Biochemist: The target is the bacterial UPF0251 protein E4H31_02380: MARPPKCRAVSALPNVTYYKPAGIPLRLIKEVVLPVEGLEALRLKDVEGLEQTECSIRMGISRPTFQRVLYRARKTVAEALTSGMALKIEGGVFVLSGSQPQENGVETETVGTQEKDAE

The starting design is a 92-residue minibinder: MIIIEYDENGNPTAFVKDEETGRTAYGIIMKVNIFYDVDDEDEENPYRVSFSLKEGKEYQIFTIALNRKEFKKLIKLLKKYGVKYILRLFKN

Modelled complex:
């Protein structure tokens, strides 16, 4: 109990939290979980191309912790793709940072679309 | 198990329990994302529901699998409490 654990910072709540292979029914697919911090690590490092030190600073975690998070995230995605698994984004705890602050009394928006063609 | 109530400030909150794992989550409902596999009529639990929940400044995303009966009950609860959701349909 040397210090309290750091709460990982994530830039936004994801808009899509479930991915599955096309053409395979859910009953035949295994699921893996990509933690929200793993998704953020992938975004910062592999999409935005930031150096590991900058990524760790943005997420509010140590560089070794960031390296472990990134490694696990990459492995999880690779497993999902190579083995045809569904990828579920979940987990916490995290805080929001960056340009999308959340206000008290945040409204949950209803999109009562029955989009038969949406994915 | 899903329980939706207003907190003392009038915000809709959810308590969610995954009966298979015993995992639970609680907080103010920020987003509800629902994925449904339209073509899998044999799937016992074809709905995946992700609750994005806030407690203080901390967030978590908790996902459960629902059958059709549980999904219909959830939709009634969401409407009763004025909670918005996004439903995405997937065809195989």
């Amino acid at each position: 109990m040397a210090r309290p654990p750091k709460c990982r910072a994530v830039s936004a709540l994801p808009n899509v939290t479930y991915y599955k292979p096309a053409g395979i029914p859910l009953r035949l697919i295994k699921e893996v979980v990509l933690p929200v911090e793993g998704l953020e690590a992938l975004r910062l490092k592999d999409v935005e191309g930031l150096e590991q030190t900058e990524c760790s600073i943005r997420m509010g975690i140590s560089r070794p912790t960031f390296q472990r998070v990134l490694y696990r995230a990459r492995k999880t995605v690779a497993e999902a793709l190579t083995s045809g698994m569904a990828l579920k984004i979940e987990g916490g705890v995290f805080v929001l940072s960056g340009s999308q602050p959340q206000e008290n009394g945040v409204e949950t928006e209803t999109v009562g679309t029955q989009e038969k063609d949406a994915e | 198990m899903i329980i939706i109530e207003y907190d003392e400030n009038g915000n809709p909150t959810a308590f969610v329990k995954d009966e298979e794992t015993g995992r639970t989550a609680y907080g103010i409902i920020m987003k509800v994302n629902i994925f449904y596999d339209v073509d899998d009529e044999d799937e016992e639990n074809p709905y995946r529901v992700s609750f994005s929940l806030k407690e203080g400044k901390e967030y978590q995303i908790f996902t459960i699998a629902l059958n059709r009966k549980e999904f219909k009950k959830l939709i009634k609860l969401l409407k009763k409490y004025g909670v918005k959701y996004i439903l995405r349909l997937f065809k195989n």

Where do they meet?

Structural biologist: Every structure and outcome here comes from prediction, with no affinity measured. Binder strands 3, 4 and 6 face the target's mostly looped stretch from Leu13 to Arg27, and an acidic binder loop meets that arginine. Strand 5 runs along target residues Lys88 to Leu96, pairing backbones with Gly91 and Phe94.

Biochemist: What do the binder mutations Phe35Tyr and Glu58Leu do?

Structural biologist: Together they score above the start, and this design becomes the incumbent. On strand 3, Phe35 rests against target Tyr18 and Lys20. Tyrosine keeps the Tyr18 contact and hydrogen-bonds to target Thr17, plausibly benefiting from its added hydroxyl. On strand 5, leucine offers target Val93 a more hydrophobic neighbour than glutamate. The pose shifts, and either mutation could be responsible.

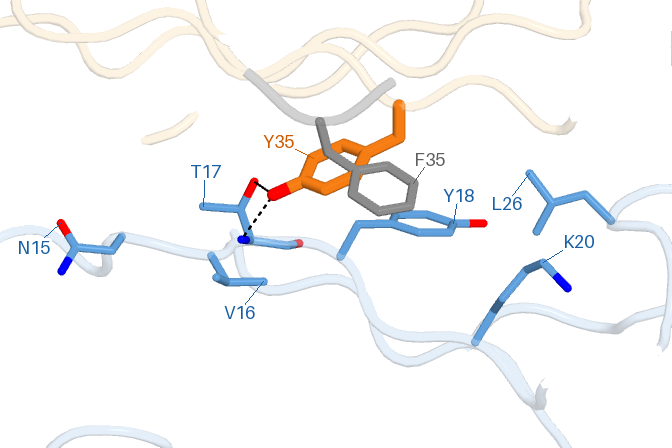
Phe35Tyr, with the old side chain gray, the new one orange, and target residues including Thr17, Tyr18 and Lys20 blue. Each close-up shows one of several predicted models, with close polar atoms joined by dashes; some don't hold up in repeat predictions, and the text doesn't count them.

Biochemist: And Asn33Tyr with Glu55Asn?

Structural biologist: Computed binding stays about level, so neither is kept. On strand 3, Tyr33 makes fuller contact with target Asn15, but binder Lys31 loses its hydrogen bond to that residue, perhaps an even trade. Position 55, on strand 4, has no lasting partner either way.

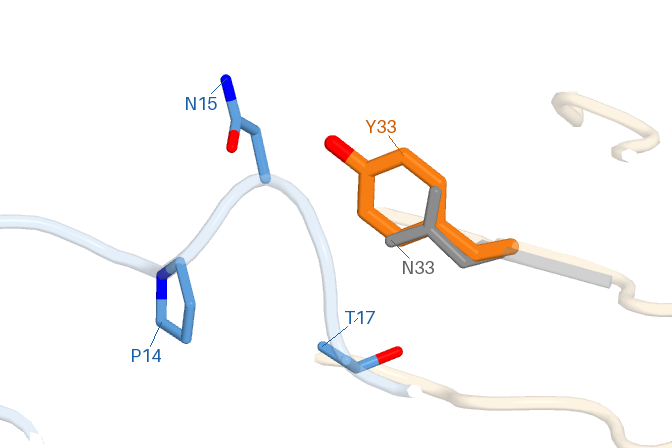
Asn33Tyr beside target Pro14, Asn15 and Thr17.

Biochemist: How about Thr63Ser and Phe71Tyr?

Structural biologist: This pair outperforms the incumbent in silico and is carried forward. On strand 5, serine preserves threonine's contact with target Lys88 and hydrogen bonds to target Glu90. Tyr71, in the binder's helix, merely grazes target Lys116, where phenylalanine has no steady contact. The binder repositions, but these contacts don't clearly explain the gain.

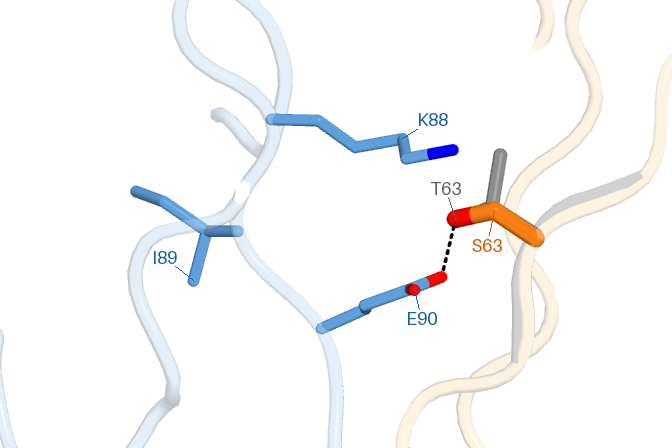
Thr63Ser with target Lys88, Ile89 and Glu90.

Biochemist: What comes of Met30Glu, Pro46Glu and Arg88Phe?

Structural biologist: Computed binding goes up, and all three join the incumbent. On strand 6, Arg88's hydrogen bond to the target's Asn15 backbone gives way to a phenyl ring against target Val16, a sensible hydrophobic match. Position 30 loosens its contact with target Leu13, while loop residue Glu46 brushes target Leu26. In the shifted pose, binder Asn33 and Tyr35 also gain hydrogen bonds, so credit can't be assigned singly.

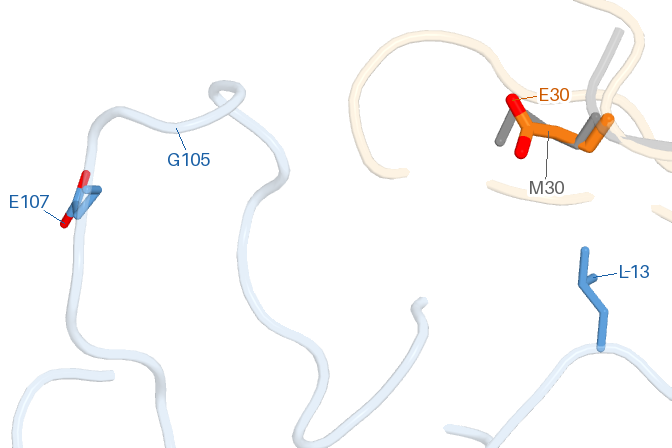
Met30Glu with target Leu13, Gly105 and Glu107.

Biochemist: What about Tyr47Phe, Gln60Lys and Ile61Val?

Structural biologist: They are predicted to be harmless, but aren't adopted. On strand 5, the smaller Val61 loses target Pro14 and Thr17 while retaining Val36, Glu90, Phe94 and the backbone bond to Gly91. Binder position 60 stays marginal, and 47 stays off the interface.

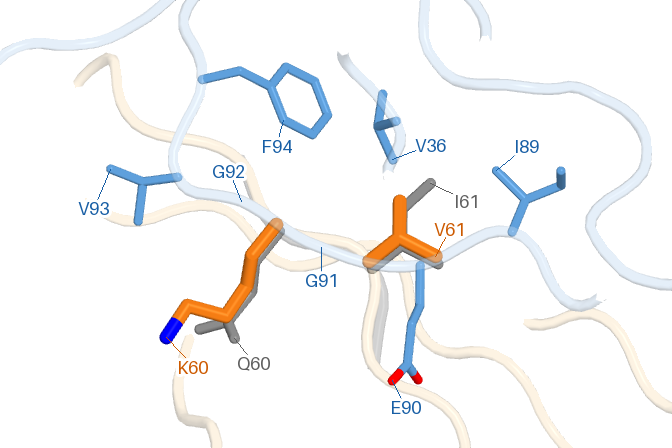
Ile61Val and Gln60Lys near target Val36, Glu90, Gly91 and Phe94.

Biochemist: And Ile61Val paired with Glu8Lys?

Structural biologist: That scores about even with the incumbent, which stays. Valine gives up the same two contacts, suggesting they are dispensable. Neither residue at loop position 8 engages the target.

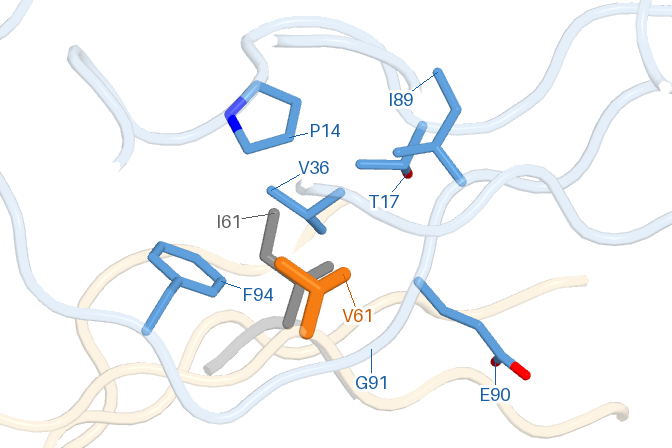
Ile61Val among target residues including Pro14, Thr17, Val36 and Phe94.

Biochemist: How does the trial of Gln60His and Ser63Arg go?

Structural biologist: It scores far below the incumbent. His60 remains as peripheral as glutamine. Arg63 reaches target Tyr18 and forms a salt bridge with target Glu90, but loses serine's backbone hydrogen bond and brings positive charge close to target Lys88. Those costs probably outweigh the new contacts.

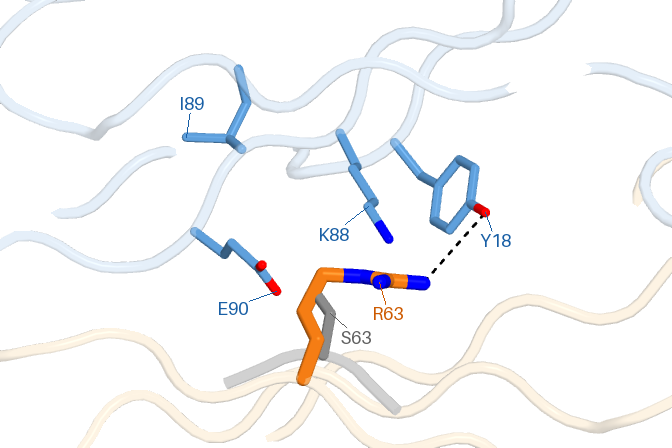
Ser63Arg with target Tyr18, Lys88, Ile89 and Glu90.

Biochemist: What do Arg23Glu and Tyr59Gln do?

Structural biologist: They are expected to reduce affinity sharply and are dropped. On strand 5, Tyr59 lies against target Leu13, Phe94 and Leu96. Glutamine keeps the backbone pairing but loses Leu13, and its polar amide seems poorly suited to this hydrophobic patch. Glu23 also removes a faint contact with target Glu90, and that charge reversal may contribute.

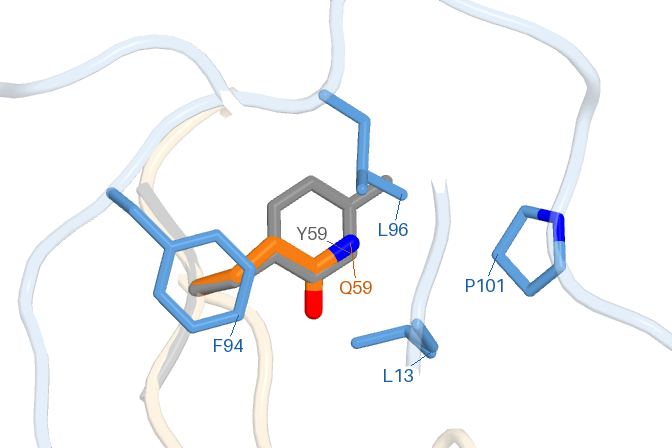
Tyr59Gln with target Leu13, Phe94, Leu96 and Pro101.

Biochemist: And Glu44Gln with Phe62Val?

Structural biologist: Computed binding hardly moves, and the incumbent stands. Before and after, loop position 44 only skims target Arg27, as position 62 does target Glu90. Binder Ser63 loses its side-chain hydrogen bond to Glu90, apparently at little cost.

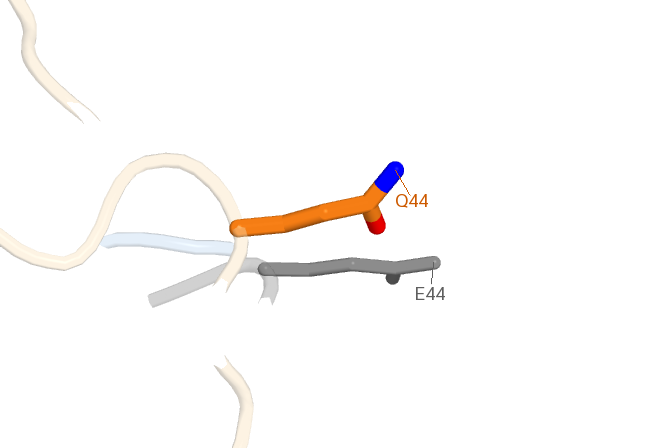
Glu44Gln, with no target residue close enough to draw.

Biochemist: What happens with Tyr36Asp and Arg48Ala?

Structural biologist: The pair underperforms in silico and is discarded. From strand 4, Arg48 lies against target Tyr18 and Leu26, hydrogen-bonds to the latter's backbone and forms a salt bridge with target Glu31. Alanine retains only Tyr18. That is the likelier cause, though Asp36 also gives up a light touch on target Leu26.

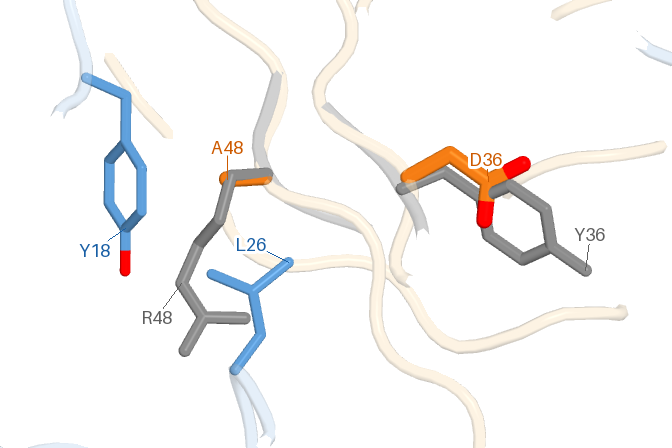
Arg48Ala and Tyr36Asp with target Tyr18 and Leu26.

Biochemist: How about Tyr35Leu and Gln60Trp?

Structural biologist: Computed binding goes down steeply, so neither stays. Leucine still touches target Tyr18, but all of Tyr35's hydrogen bonds to target Thr17 and Tyr18 disappear. Trp60 settles against target Gly92 and Val93, more contact than glutamine makes, yet it either fails to compensate or adds to the harm.

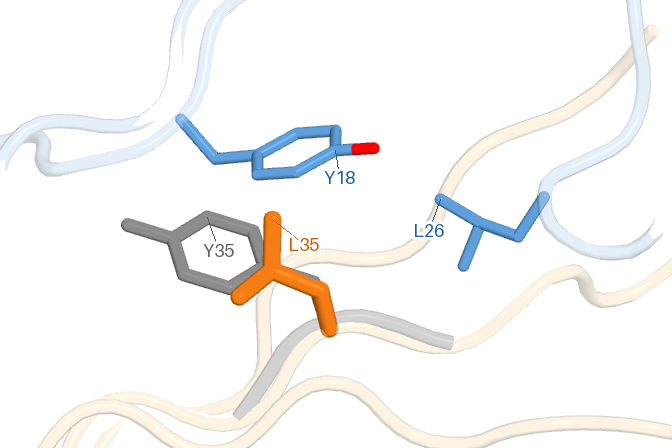
Tyr35Leu beside target Tyr18 and Leu26.

Biochemist: And the reversions Tyr35Phe and Glu46Pro?

Structural biologist: They score below the incumbent. Phenylalanine keeps a ring against target Tyr18 but loses the same hydrogen bonds, which points to the hydroxyl's value. That remains an inference, since Pro46 also loses a glancing contact with target Leu26 and the pose moves.

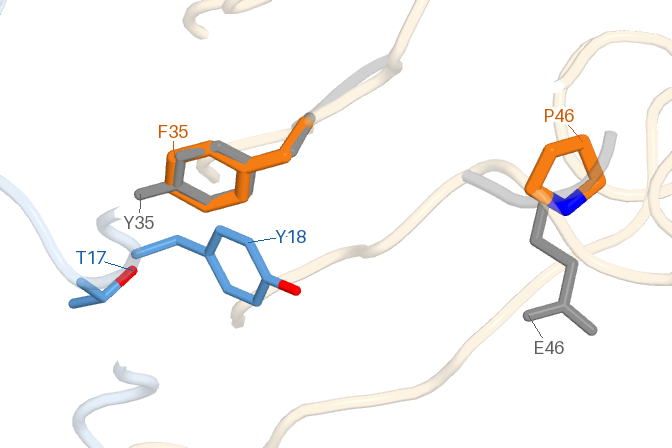
Tyr35Phe and Glu46Pro with target Thr17 and Tyr18.

Biochemist: What about Glu30Phe with Phe88Ile?

Structural biologist: This combination is predicted to be harmful and isn't kept. Phe30 sits more fully against target Leu13 than glutamate does, but binder Ser52 loses that partner, and Ile88 lacks the ring's contact with target Val16. Position 88 may need reach and shape as well as hydrophobicity.

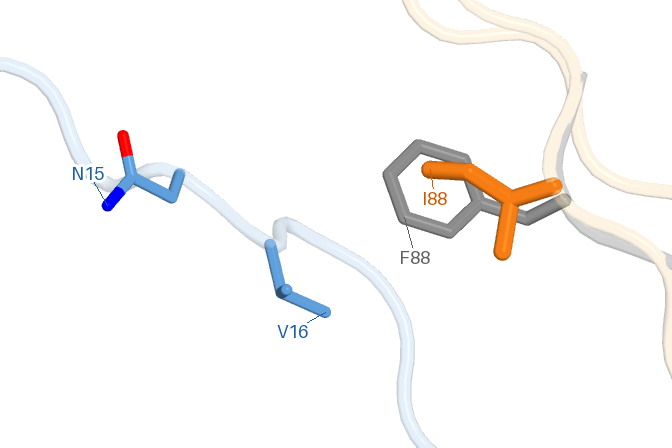
Phe88Ile near target Asn15 and Val16.

Biochemist: How do Lys31Met, Arg48Tyr and Phe90Tyr fare?

Structural biologist: They underperform the incumbent in silico by a wide margin. On strand 3, methionine loses lysine's hydrogen bonds to target Pro14 and Asn15. Tyr48 still touches target Leu26 but forfeits arginine's other contacts, including the salt bridge. On strand 6, Tyr90 adds a bond to the target's Tyr18 backbone. The lost polar contacts probably dominate, though no mutation is isolated.

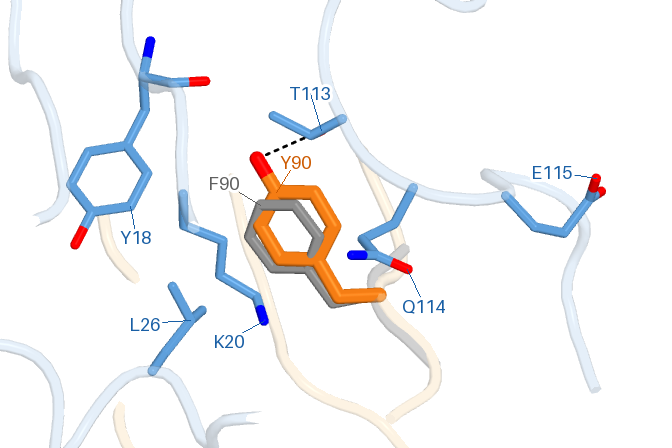
Phe90Tyr with target residues including Tyr18, Lys20, Leu26 and Thr113.

Biochemist: And Lys31Trp with Phe88Trp?

Structural biologist: These are expected to reduce affinity, so the incumbent holds. Trp31 exchanges lysine's hydrogen bonds for packing against target Leu13 and Thr17, while Trp88 meets target Gln114 instead of Val16. Binder Tyr35 loses hydrogen bonds too, suggesting that the bulk disturbs the neighbouring polar network.

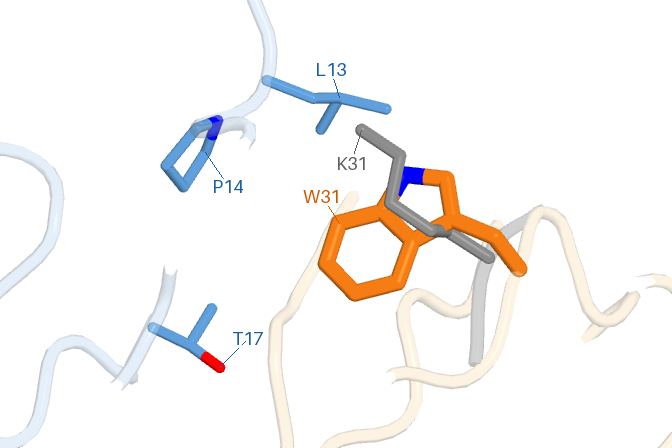
Lys31Trp with target Leu13, Pro14 and Thr17.

Biochemist: What does Asp42Gly with Ile61Val give?

Structural biologist: It scores roughly level with the incumbent and isn't adopted. Glycine removes a slight loop contact with target Arg27. Valine loses target Thr17 but keeps its other partners and the backbone pairing, again appearing tolerated.

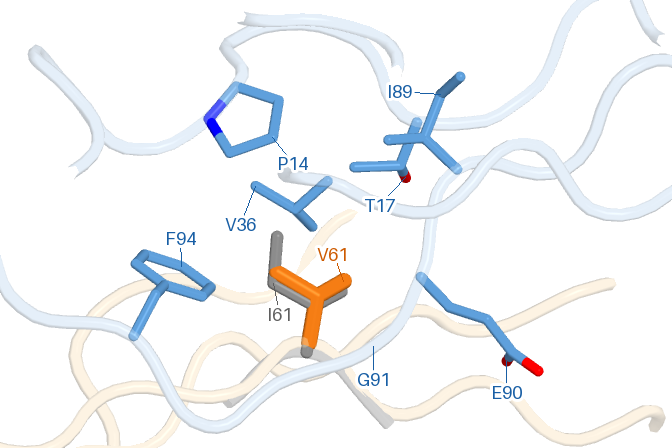
Ile61Val with target residues including Pro14, Val36, Gly91 and Phe94.

Biochemist: Which design is best overall?

Structural biologist: The one from the fourth trial, carrying Met30Glu, Phe35Tyr, Pro46Glu, Glu58Leu, Thr63Ser, Phe71Tyr and Arg88Phe. It scores far above the start, with a confidently predicted interface.

Its sequence is: MIIIEYDENGNPTAFVKDEETGRTAYGIIEKVNIYYDVDDEDEENEYRVSFSLKEGKLYQIFSIALNRKEYKKLIKLLKKYGVKYILFLFKN

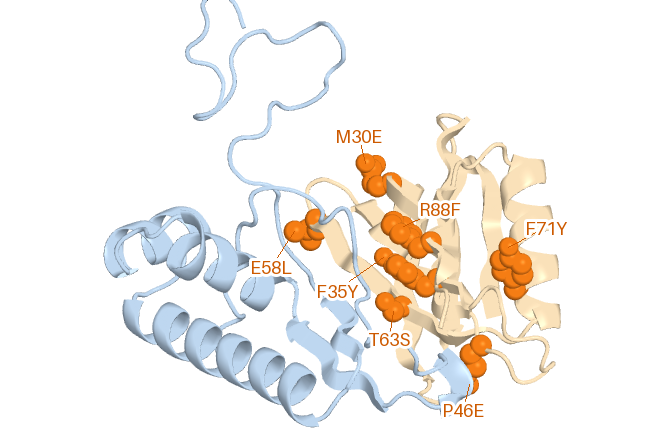
The whole final complex, with the target pale blue, the binder pale orange and side chains that differ from the start as orange spheres.

Biochemist: So what does this target want from a binder?

Structural biologist: The predictions favor hydrogen bonds to its loop backbone, flanked by well-fitted hydrophobic contacts, although grouped mutations make each assignment an inference. On the polar side, they favor tyrosine at binder position 35 for target Thr17 and Tyr18, lysine at 31 for target Pro14 and Asn15, and arginine at 48 for target Leu26 and Glu31.

For packing, they favor phenylalanine at 88 against target Val16 and tyrosine at 59 across target Leu13, Phe94 and Leu96. Strand 5 keeps its backbone pairing with either isoleucine or valine at 61, and a small residue such as serine suits 63.

They disfavor a long, positive side chain beside target Lys88, removing the ring at 59, and replacing the hydrogen-bonding residues at 31, 35 and 48 with ones that only pack. Peripheral binder positions such as 42, 44 and 62 appear tolerant, but the mutations tried there bring no predicted gain.